# Reading an interface one variant at a time: a minibinder for a Leucobacter protein

The target is an IrrE N-terminal-like domain-containing protein from Leucobacter, possibly just one domain of it: MHRLDRYAQHLGVTVERTPDLDPRFPGDYSHRSRHVRVLDGMTQVKTRSVLAHELGHASYGDEPIQCPRAAERMERRADEWAAHFLIDTTEYRLAEQRYGENLEWLAHELGVLPRLVRAYRRTLRRVGGTVCVEPDPSSLIEHLCFDADP

The starting design is a 66-residue minibinder: NPTTKQTIAILKRQIRGIRRAIAQLQRMGDGADIRDALQANKLLLFIKQFKLAEAQEQLAREEAAQ

Backbone model:
Amino acid sequence: MHRLDRYAQHLGVTVERTPDLDPRFPGDYSHRSRHVRVLDGMTQVKTRSVLAHELGHASYGDEPIQCPRAAERMERRADEWAAHFLIDTTEYRLAEQRYGENLEWLAHELGVLPRLVRAYRRTLRRVGGTVCVEPDPSSLIEHLCFDADP
Amino acid sequence: NPTTKQTIAILKRQIRGIRRAIAQLQRMGDGADIRDALQANKLLLFIKQFKLAEAQEQLAREEAAQ
């Protein structure tokens, strides 16, 4: 939570906790006002995950978009941002060694919502071709983006 | 767990690798997969740069407390 608050300040983004959100949509971001709202009364894990997702939108400067496919990509991108901000590569590997690919157990261990673990793993699956993800620190250059052809 | 100096060294190495990956992708053309990879790497670069700045501030505090 403290790191997310500092990141919001870095972006010049204000954050408000409010009871006045629909629980189905527990956060939002307005690029016009550079303001994030997060539903009050949630667990720390959910609050952290929701705030990180909205700060993902802020990081991209996301604005409302009418095309459903583009809106879906925008939401996936915000989840991927949140996942990489909150989930450390070393901690993920250790959790996966212990719990396998069980999303709920990984999410509990990593202190995030399961959808962020799913987003993290989705970016790993893109590594095998042309998409870069957070690589192993010892082999960053080898992982992703030098070779588009297997 | 790594020290603050060790964390800084790791982040700097990661940033260098990400920058090399971005440069390589820029040479590969303009496919949708290339654009997605560029966006992913630019995002990761931004996150690592933010974390590096935090670690550098932390090191300065630790050294001032000496």

The site is mostly helical. The target offers aromatic side chains (Tyr7, Tyr60, Trp81, Phe85), histidines (His10, His84) and positively charged arginines (Arg3, Arg6, Arg77), with Glu134 on a loop. However plausible they look, all structures and binding outcomes here are computed rather than measured.

Each variant is made from the best design so far, called the incumbent, and compared with it. Substitutions are carried forward only when a variant becomes the incumbent.

## 1. R20H+E54A

Problem: Is the R20H+E54A variant predicted to be the better binder?

Solution: No, it is predicted to be comparable. The binder trades an arginine for histidine on helix 1 and a glutamate for alanine on helix 2. Neither this variant nor the starting design can be placed reliably on the target, so there are no contacts to interpret.

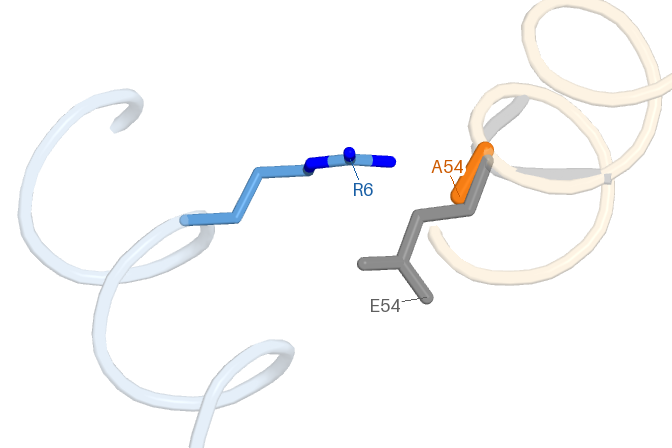
E54A near target Arg6, with the old binder laid onto the new pose, the old side chain gray, the new one orange and target residues blue. Only one of the repeated predictions is pictured each time, with dashes for its possible hydrogen bonds; the description keeps to bonds found in a majority of the models.

## 2. I47M

Problem: What happens to predicted binding if we go with I47M?

Solution: It improves greatly, and this variant becomes the incumbent. The previously unplaced binder now has a credible pose, with Met47 on helix 2 resting against target Trp81, His84 and Phe85. Methionine is longer and more flexible than isoleucine, and its polarizable sulfur pairs well with aromatic rings, which may explain the fit.

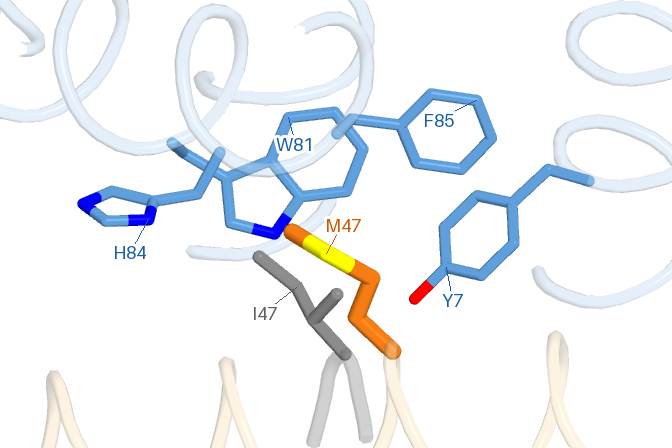
I47M with target Tyr7, Trp81, His84 and Phe85.

## 3. L43D+E57I

Problem: Should we expect L43D+E57I to boost binding?

Solution: No, expect a steep decline. On the incumbent's helix 2, Leu43 lies against target Ser59 and Tyr60, and Glu57 forms a salt bridge with target Arg6. The variant has no dependable pose. Burying a charged aspartate in place of leucine is probably costly, though the two substitutions cannot be separated here.

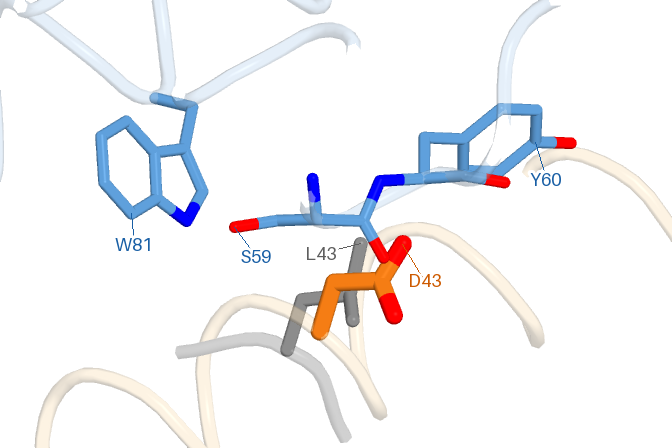
L43D with target Ser59, Tyr60 and Trp81.

## 4. I18L+M28I

Problem: What does I18L+M28I do to predicted affinity for the target?

Solution: It leaves it about the same. On helix 1, binder Ile18 contacts target Val133, whereas Leu18 only grazes target Pro137 in a shifted pose. Binder position 28 makes no consistent contact either way, so both positions seem peripheral.

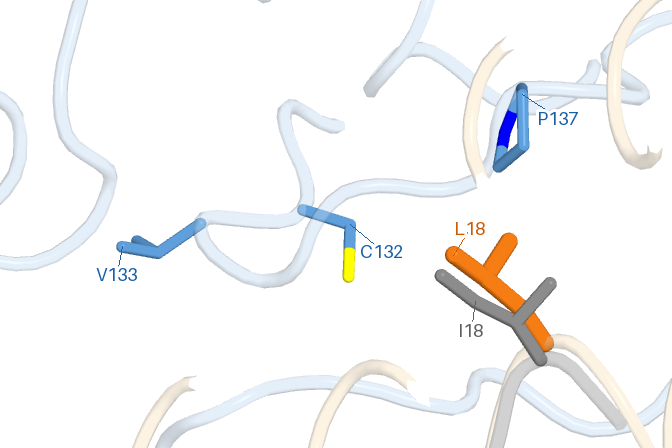
I18L with target Cys132, Val133 and Pro137.

## 5. R20Q+L43M

Problem: Is R20Q+L43M predicted to be deleterious to binding?

Solution: Yes, severely. Binder position 20 has no stable contact before or after, and Met43 meets target Ser59 and Tyr60 as leucine does. The pose shifts, and binder Gln39 even gains a hydrogen bond to target Arg77. These contacts do not explain the loss, although leucine's branched shape may matter.

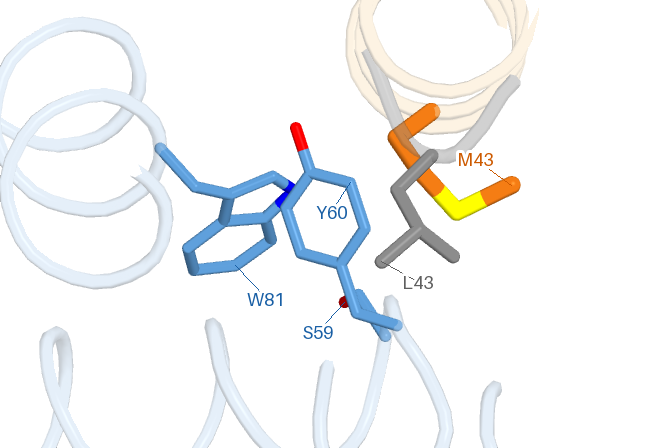
L43M with target Ser59, Tyr60 and Trp81.

## 6. M47L

Problem: Is the M47L variant predicted to bind better than the incumbent?

Solution: No, it is predicted to be far worse. Binder Leu47 still reaches target Trp81, His84 and Phe85, but the pose moves: binder Pro2 meets target Thr90, and binder Glu54 stops packing against target Arg6. Having the same neighbours need not mean fitting equally well, and the shorter, forked leucine probably sits less snugly among the rings.

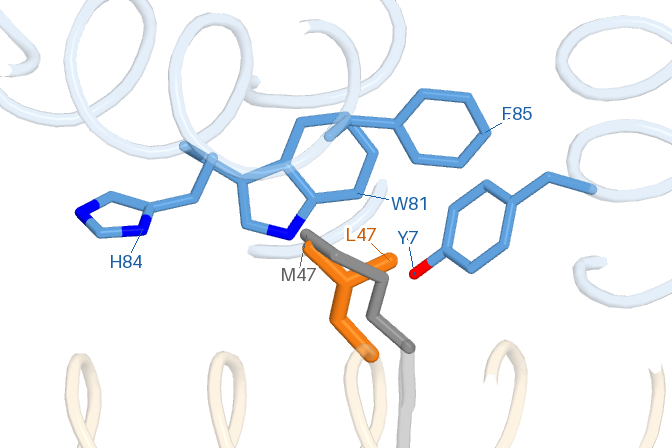
M47L with target Tyr7, Trp81, His84 and Phe85.

## 7. N1Y+E54S

Problem: How does modelled binding respond to N1Y+E54S?

Solution: It gets weaker. Binder Glu54 forms salt bridges with target Arg3 and Arg6, while the short, neutral Ser54 merely brushes Arg6. At the binder's previously unengaged N terminus, Tyr1 picks up target Glu91. The lost charge pairing is the likelier cause, though it is not tested alone.

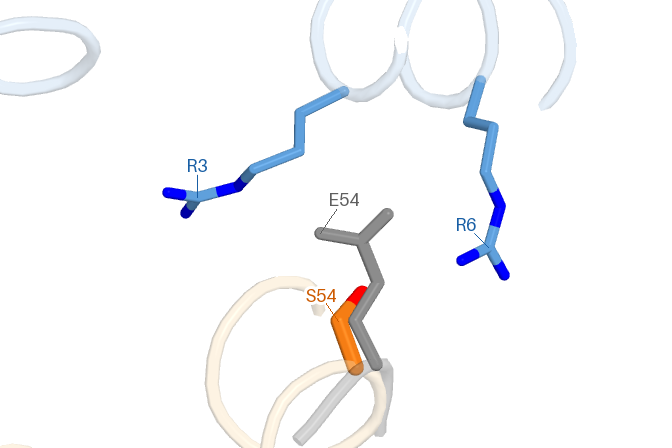
E54S with target Arg3 and Arg6.

## 8. E57D

Problem: Is E57D likely to boost binding?

Solution: No, expect little change. The shorter Asp57 gives up the salt bridge to target Arg6. As the pose shifts, packing also lapses between binder Leu44 and target His84, and between binder Glu54 and target Arg6. These interactions therefore appear dispensable here.

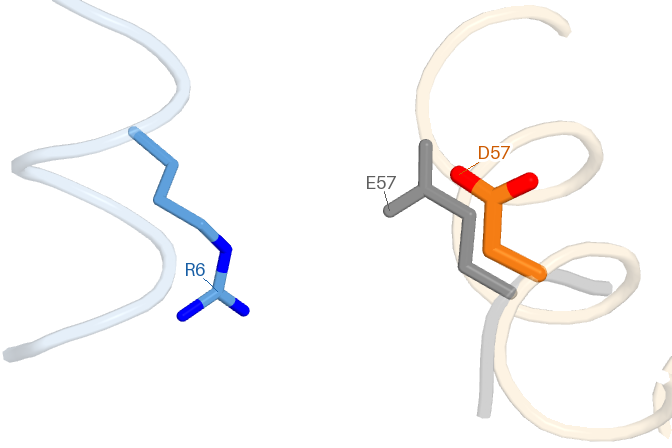
E57D with target Arg6.

## 9. L43M+E57L

Problem: What effect does L43M+E57L have on computed affinity?

Solution: It lowers it sharply. Binder Met43 keeps target Ser59 and Tyr60 as neighbours, while Leu57 loses the bridge to target Arg6. E57D sheds that bridge harmlessly and both L43M variants fare badly, so suspicion falls on position 43, although no variant isolates it.

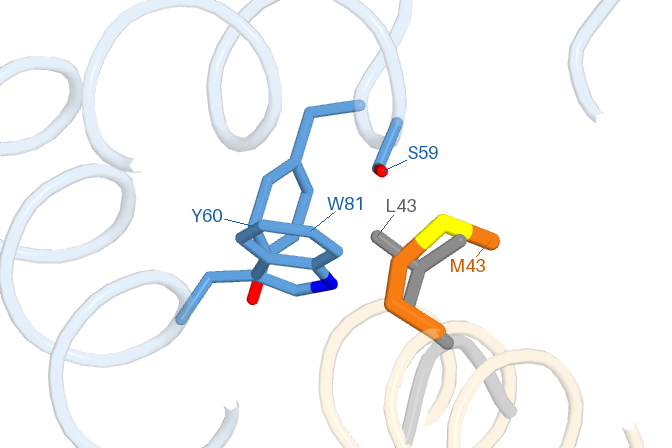
L43M beside target Ser59, Tyr60 and Trp81.

## 10. A37N+M47V

Problem: Is A37N+M47V expected to harm binding?

Solution: Yes, by a wide margin. Binder position 37, on helix 2, has no lasting contact in either form. Binder Val47 keeps target Trp81 and Phe85 but exchanges His84 for Tyr7 as the pose shifts. Valine is plausibly too short to fill the space that methionine occupies.

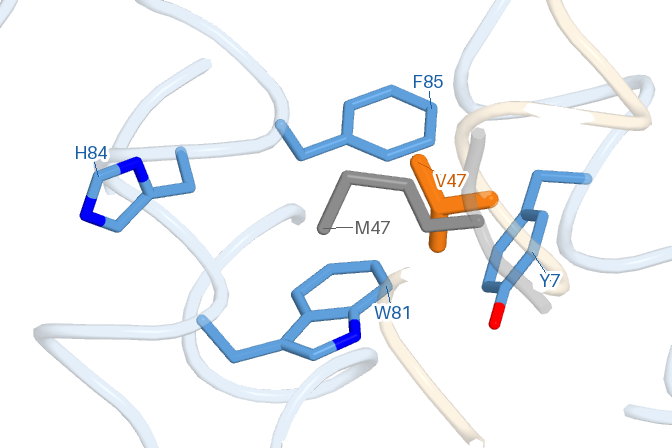
M47V with target Tyr7, Trp81, His84 and Phe85.

## 11. I34V+F50W

Problem: Is I34V+F50W predicted to make a better binder?

Solution: No, the prediction is worse. On helix 2, binder Phe50 nestles against target Arg6, Tyr7 and His10. Trp50 keeps the last two but swaps Arg6 for target Phe85, and the binder adopts a different pose. Binder position 34 stays unengaged, so the bulkier ring is the more probable cause.

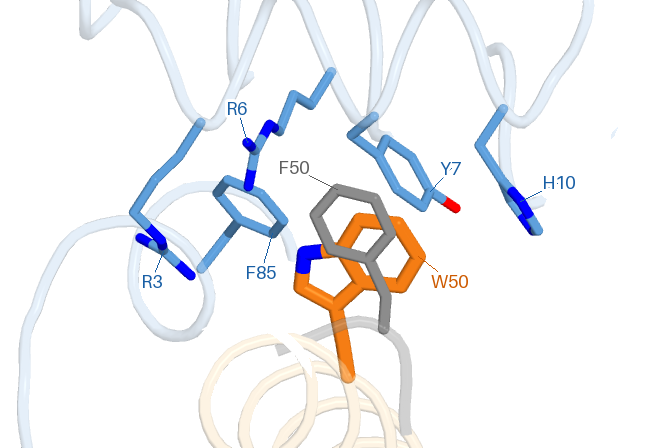
F50W with target Arg3, Arg6, Tyr7, His10 and Phe85.

## 12. A37L

Problem: What happens to predicted binding with A37L?

Solution: Nothing much; it is roughly unchanged. Binder Ala37 has no regular partner, and Leu37 only skims target Thr130. Such a glancing touch presumably buries too little hydrophobic surface to help.

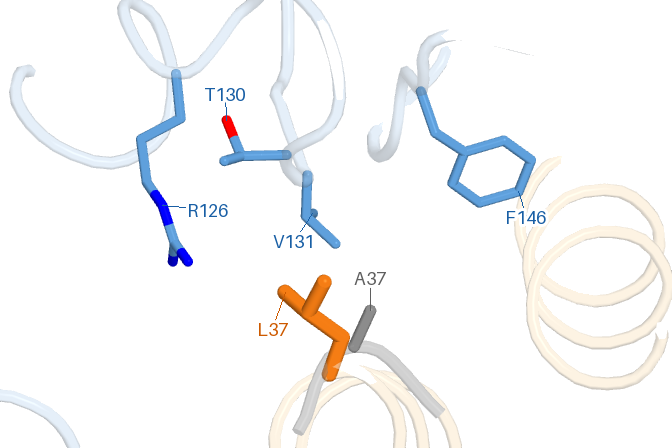
A37L with target Arg126, Thr130, Val131 and Phe146.

## 13. M47F

Problem: Should we expect stronger binding from M47F?

Solution: No, expect a large decline. With phenylalanine replacing the methionine that lies against target Trp81, His84 and Phe85, the binder no longer settles into a trustworthy pose. Aromatic surroundings do not guarantee room for another ring, and this one may be too wide and rigid.

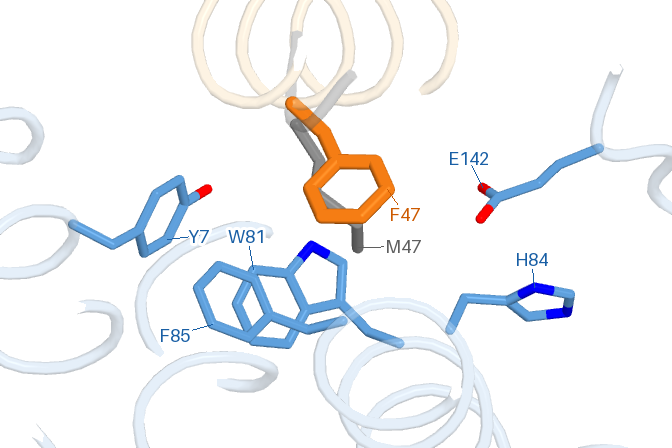
M47F with target Tyr7, Trp81, His84, Phe85 and Glu142.

## 14. K51R

Problem: What does K51R do to modelled affinity?

Solution: It lowers it. Binder Lys51, on helix 2, sits near the like charge of target Arg3, but it also leans on target Phe85 and hydrogen-bonds to that residue's backbone. Arg51 loses both interactions while staying near Arg3, apparently leaving the repulsion uncompensated.

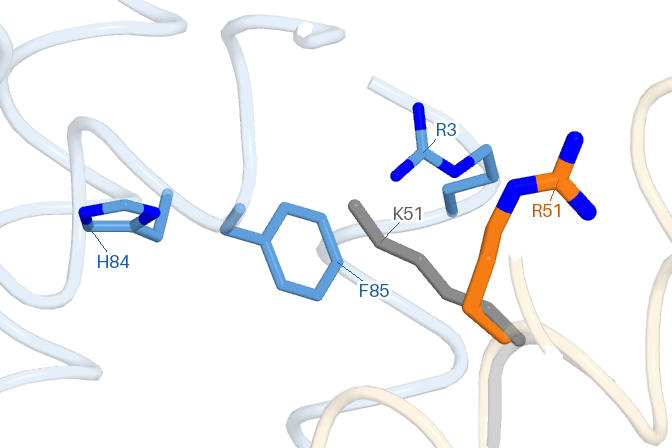
K51R with target Arg3, His84 and Phe85.

## 15. M47E

Problem: Is M47E deleterious to predicted binding?

Solution: Yes, strongly. In a different pose, binder Glu47 touches target Tyr7 and hydrogen-bonds to target Trp81, giving up methionine's packing against the Trp81, His84 and Phe85 rings. That bond probably cannot repay the cost of stripping water from a carboxylate.

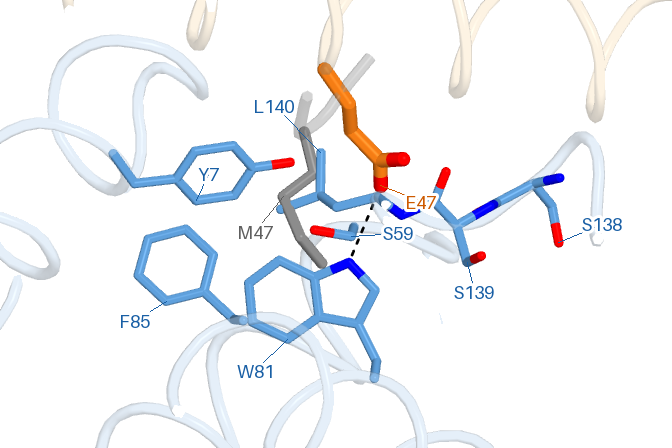
M47E with target residues including Tyr7, Ser59, Trp81 and Phe85.

## 16. N1H+L25M

Problem: Is the N1H+L25M variant predicted to be the stronger binder?

Solution: No, the two are predicted to be similar. Neither the binder's N terminus nor position 25 on helix 1 holds on to the target before or after, which fits the neutral result despite a shift in pose.

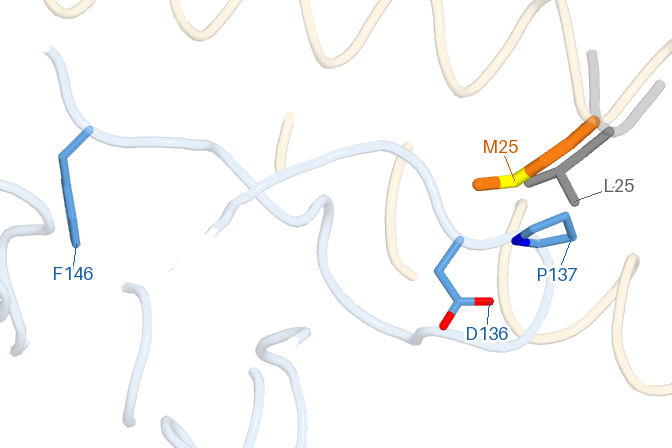
L25M with target Asp136, Pro137 and Phe146.

## 17. L44I

Problem: What happens to computed binding if we go with L44I?

Solution: It stays about level. On helix 2, binder Ile44 rests on target His84 just as Leu44 does. This contact seems indifferent to where the hydrophobic side chain branches.

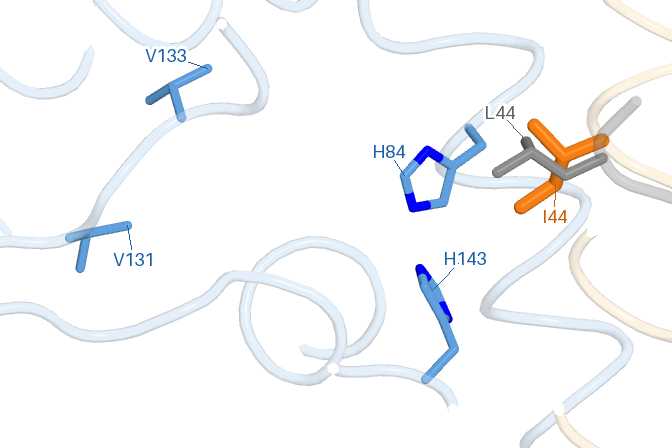
L44I with target His84, Val131, Val133 and His143.

## 18. F46E+K51F

Problem: Should we expect F46E+K51F to boost binding?

Solution: Yes, a boost is predicted, and this variant becomes the incumbent. On helix 2, binder Phe46 lies against target Tyr7 and His10, whereas Glu46 hydrogen-bonds to His10. Binder Phe51 forfeits lysine's backbone hydrogen bond but packs against target Arg3 and Phe85.

Replacing a positive charge beside arginine with an aromatic ring plausibly turns repulsion into attraction, while glutamate offers histidine a polar partner. The substitutions arrive together, so neither can take sole credit.

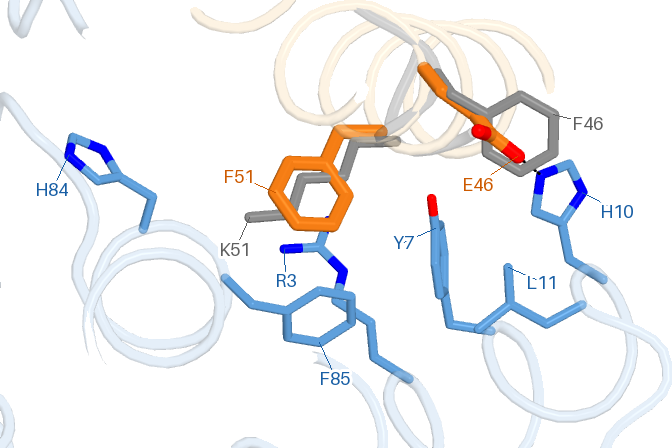
F46E+K51F with target Arg3, Tyr7, His10, Leu11, His84 and Phe85.

## 19. E46D+F51Y

Problem: What does E46D+F51Y do to predicted affinity?

Solution: It lowers it. The shorter binder Asp46 loses the hydrogen bond to target His10 and scarcely reaches target Tyr7. Binder Tyr51 keeps target Arg3 and Phe85 and adds a hydrogen bond to the latter's backbone. The pose shifts, breaking binder Glu57's bridge to target Arg6. Lost reach at position 46 is a reasonable explanation, but the new hydroxyl could also contribute.

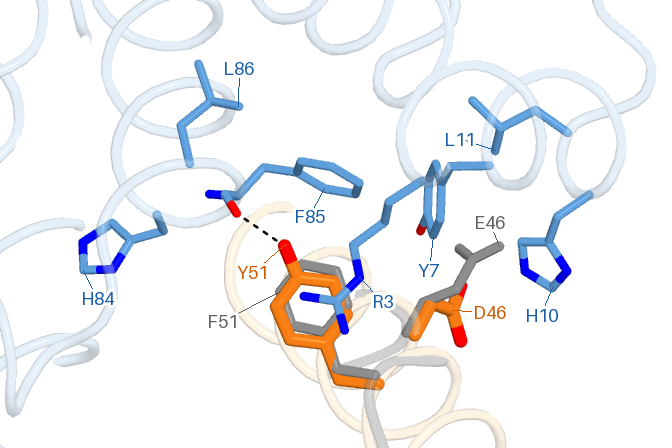
E46D+F51Y with target residues including Arg3, Tyr7, His10 and Phe85.

## What this target wants

The best design overall is variant 18, carrying F46E+I47M+K51F relative to the start: NPTTKQTIAILKRQIRGIRRAIAQLQRMGDGADIRDALQANKLLLEMKQFFLAEAQEQLAREEAAQ

It is predicted to bind far better than the starting design, with a confidently modelled interface.

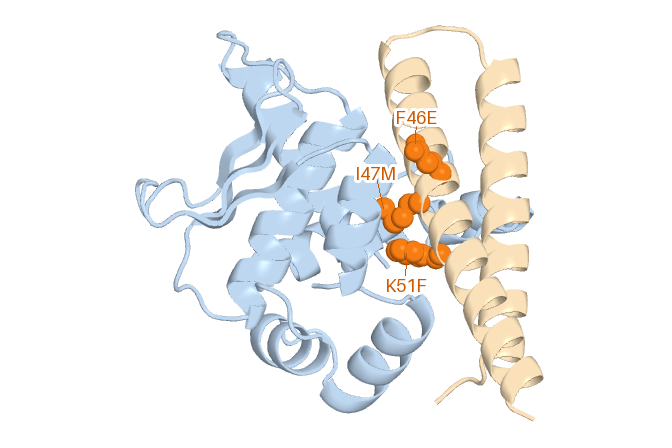
The whole final complex, with the target pale blue, the binder pale orange and the side chains changed by F46E+I47M+K51F as orange spheres.

The predictions favor an interface carried by binder helix 2, with a flexible, unbranched methionine at position 47 against target Trp81, His84 and Phe85. Isoleucine, leucine, valine, phenylalanine and glutamate all fare far worse there.

The other preferences rest mainly on paired substitutions and are less certain. They point to binder Leu43 against target Ser59 and Tyr60, and binder Phe50 against target Arg6, Tyr7 and His10. They also favor binder Phe51 beside target Arg3 and Phe85, a glutamate at 46 long enough to reach target His10, and another at 54 to pair with target Arg3 and Arg6.

Binder positions 44 and 57 tolerate conservative changes. Binder Arg13 bridges to target Glu134 and binder Gln39 touches target Tyr60, but neither is tested.

The predictions argue against aspartate or methionine at binder position 43, a larger ring at 50, arginine at 51 and losing the acid at 54. Above all, they favor matching side-chain shape at position 47, where hydrophobicity alone appears insufficient.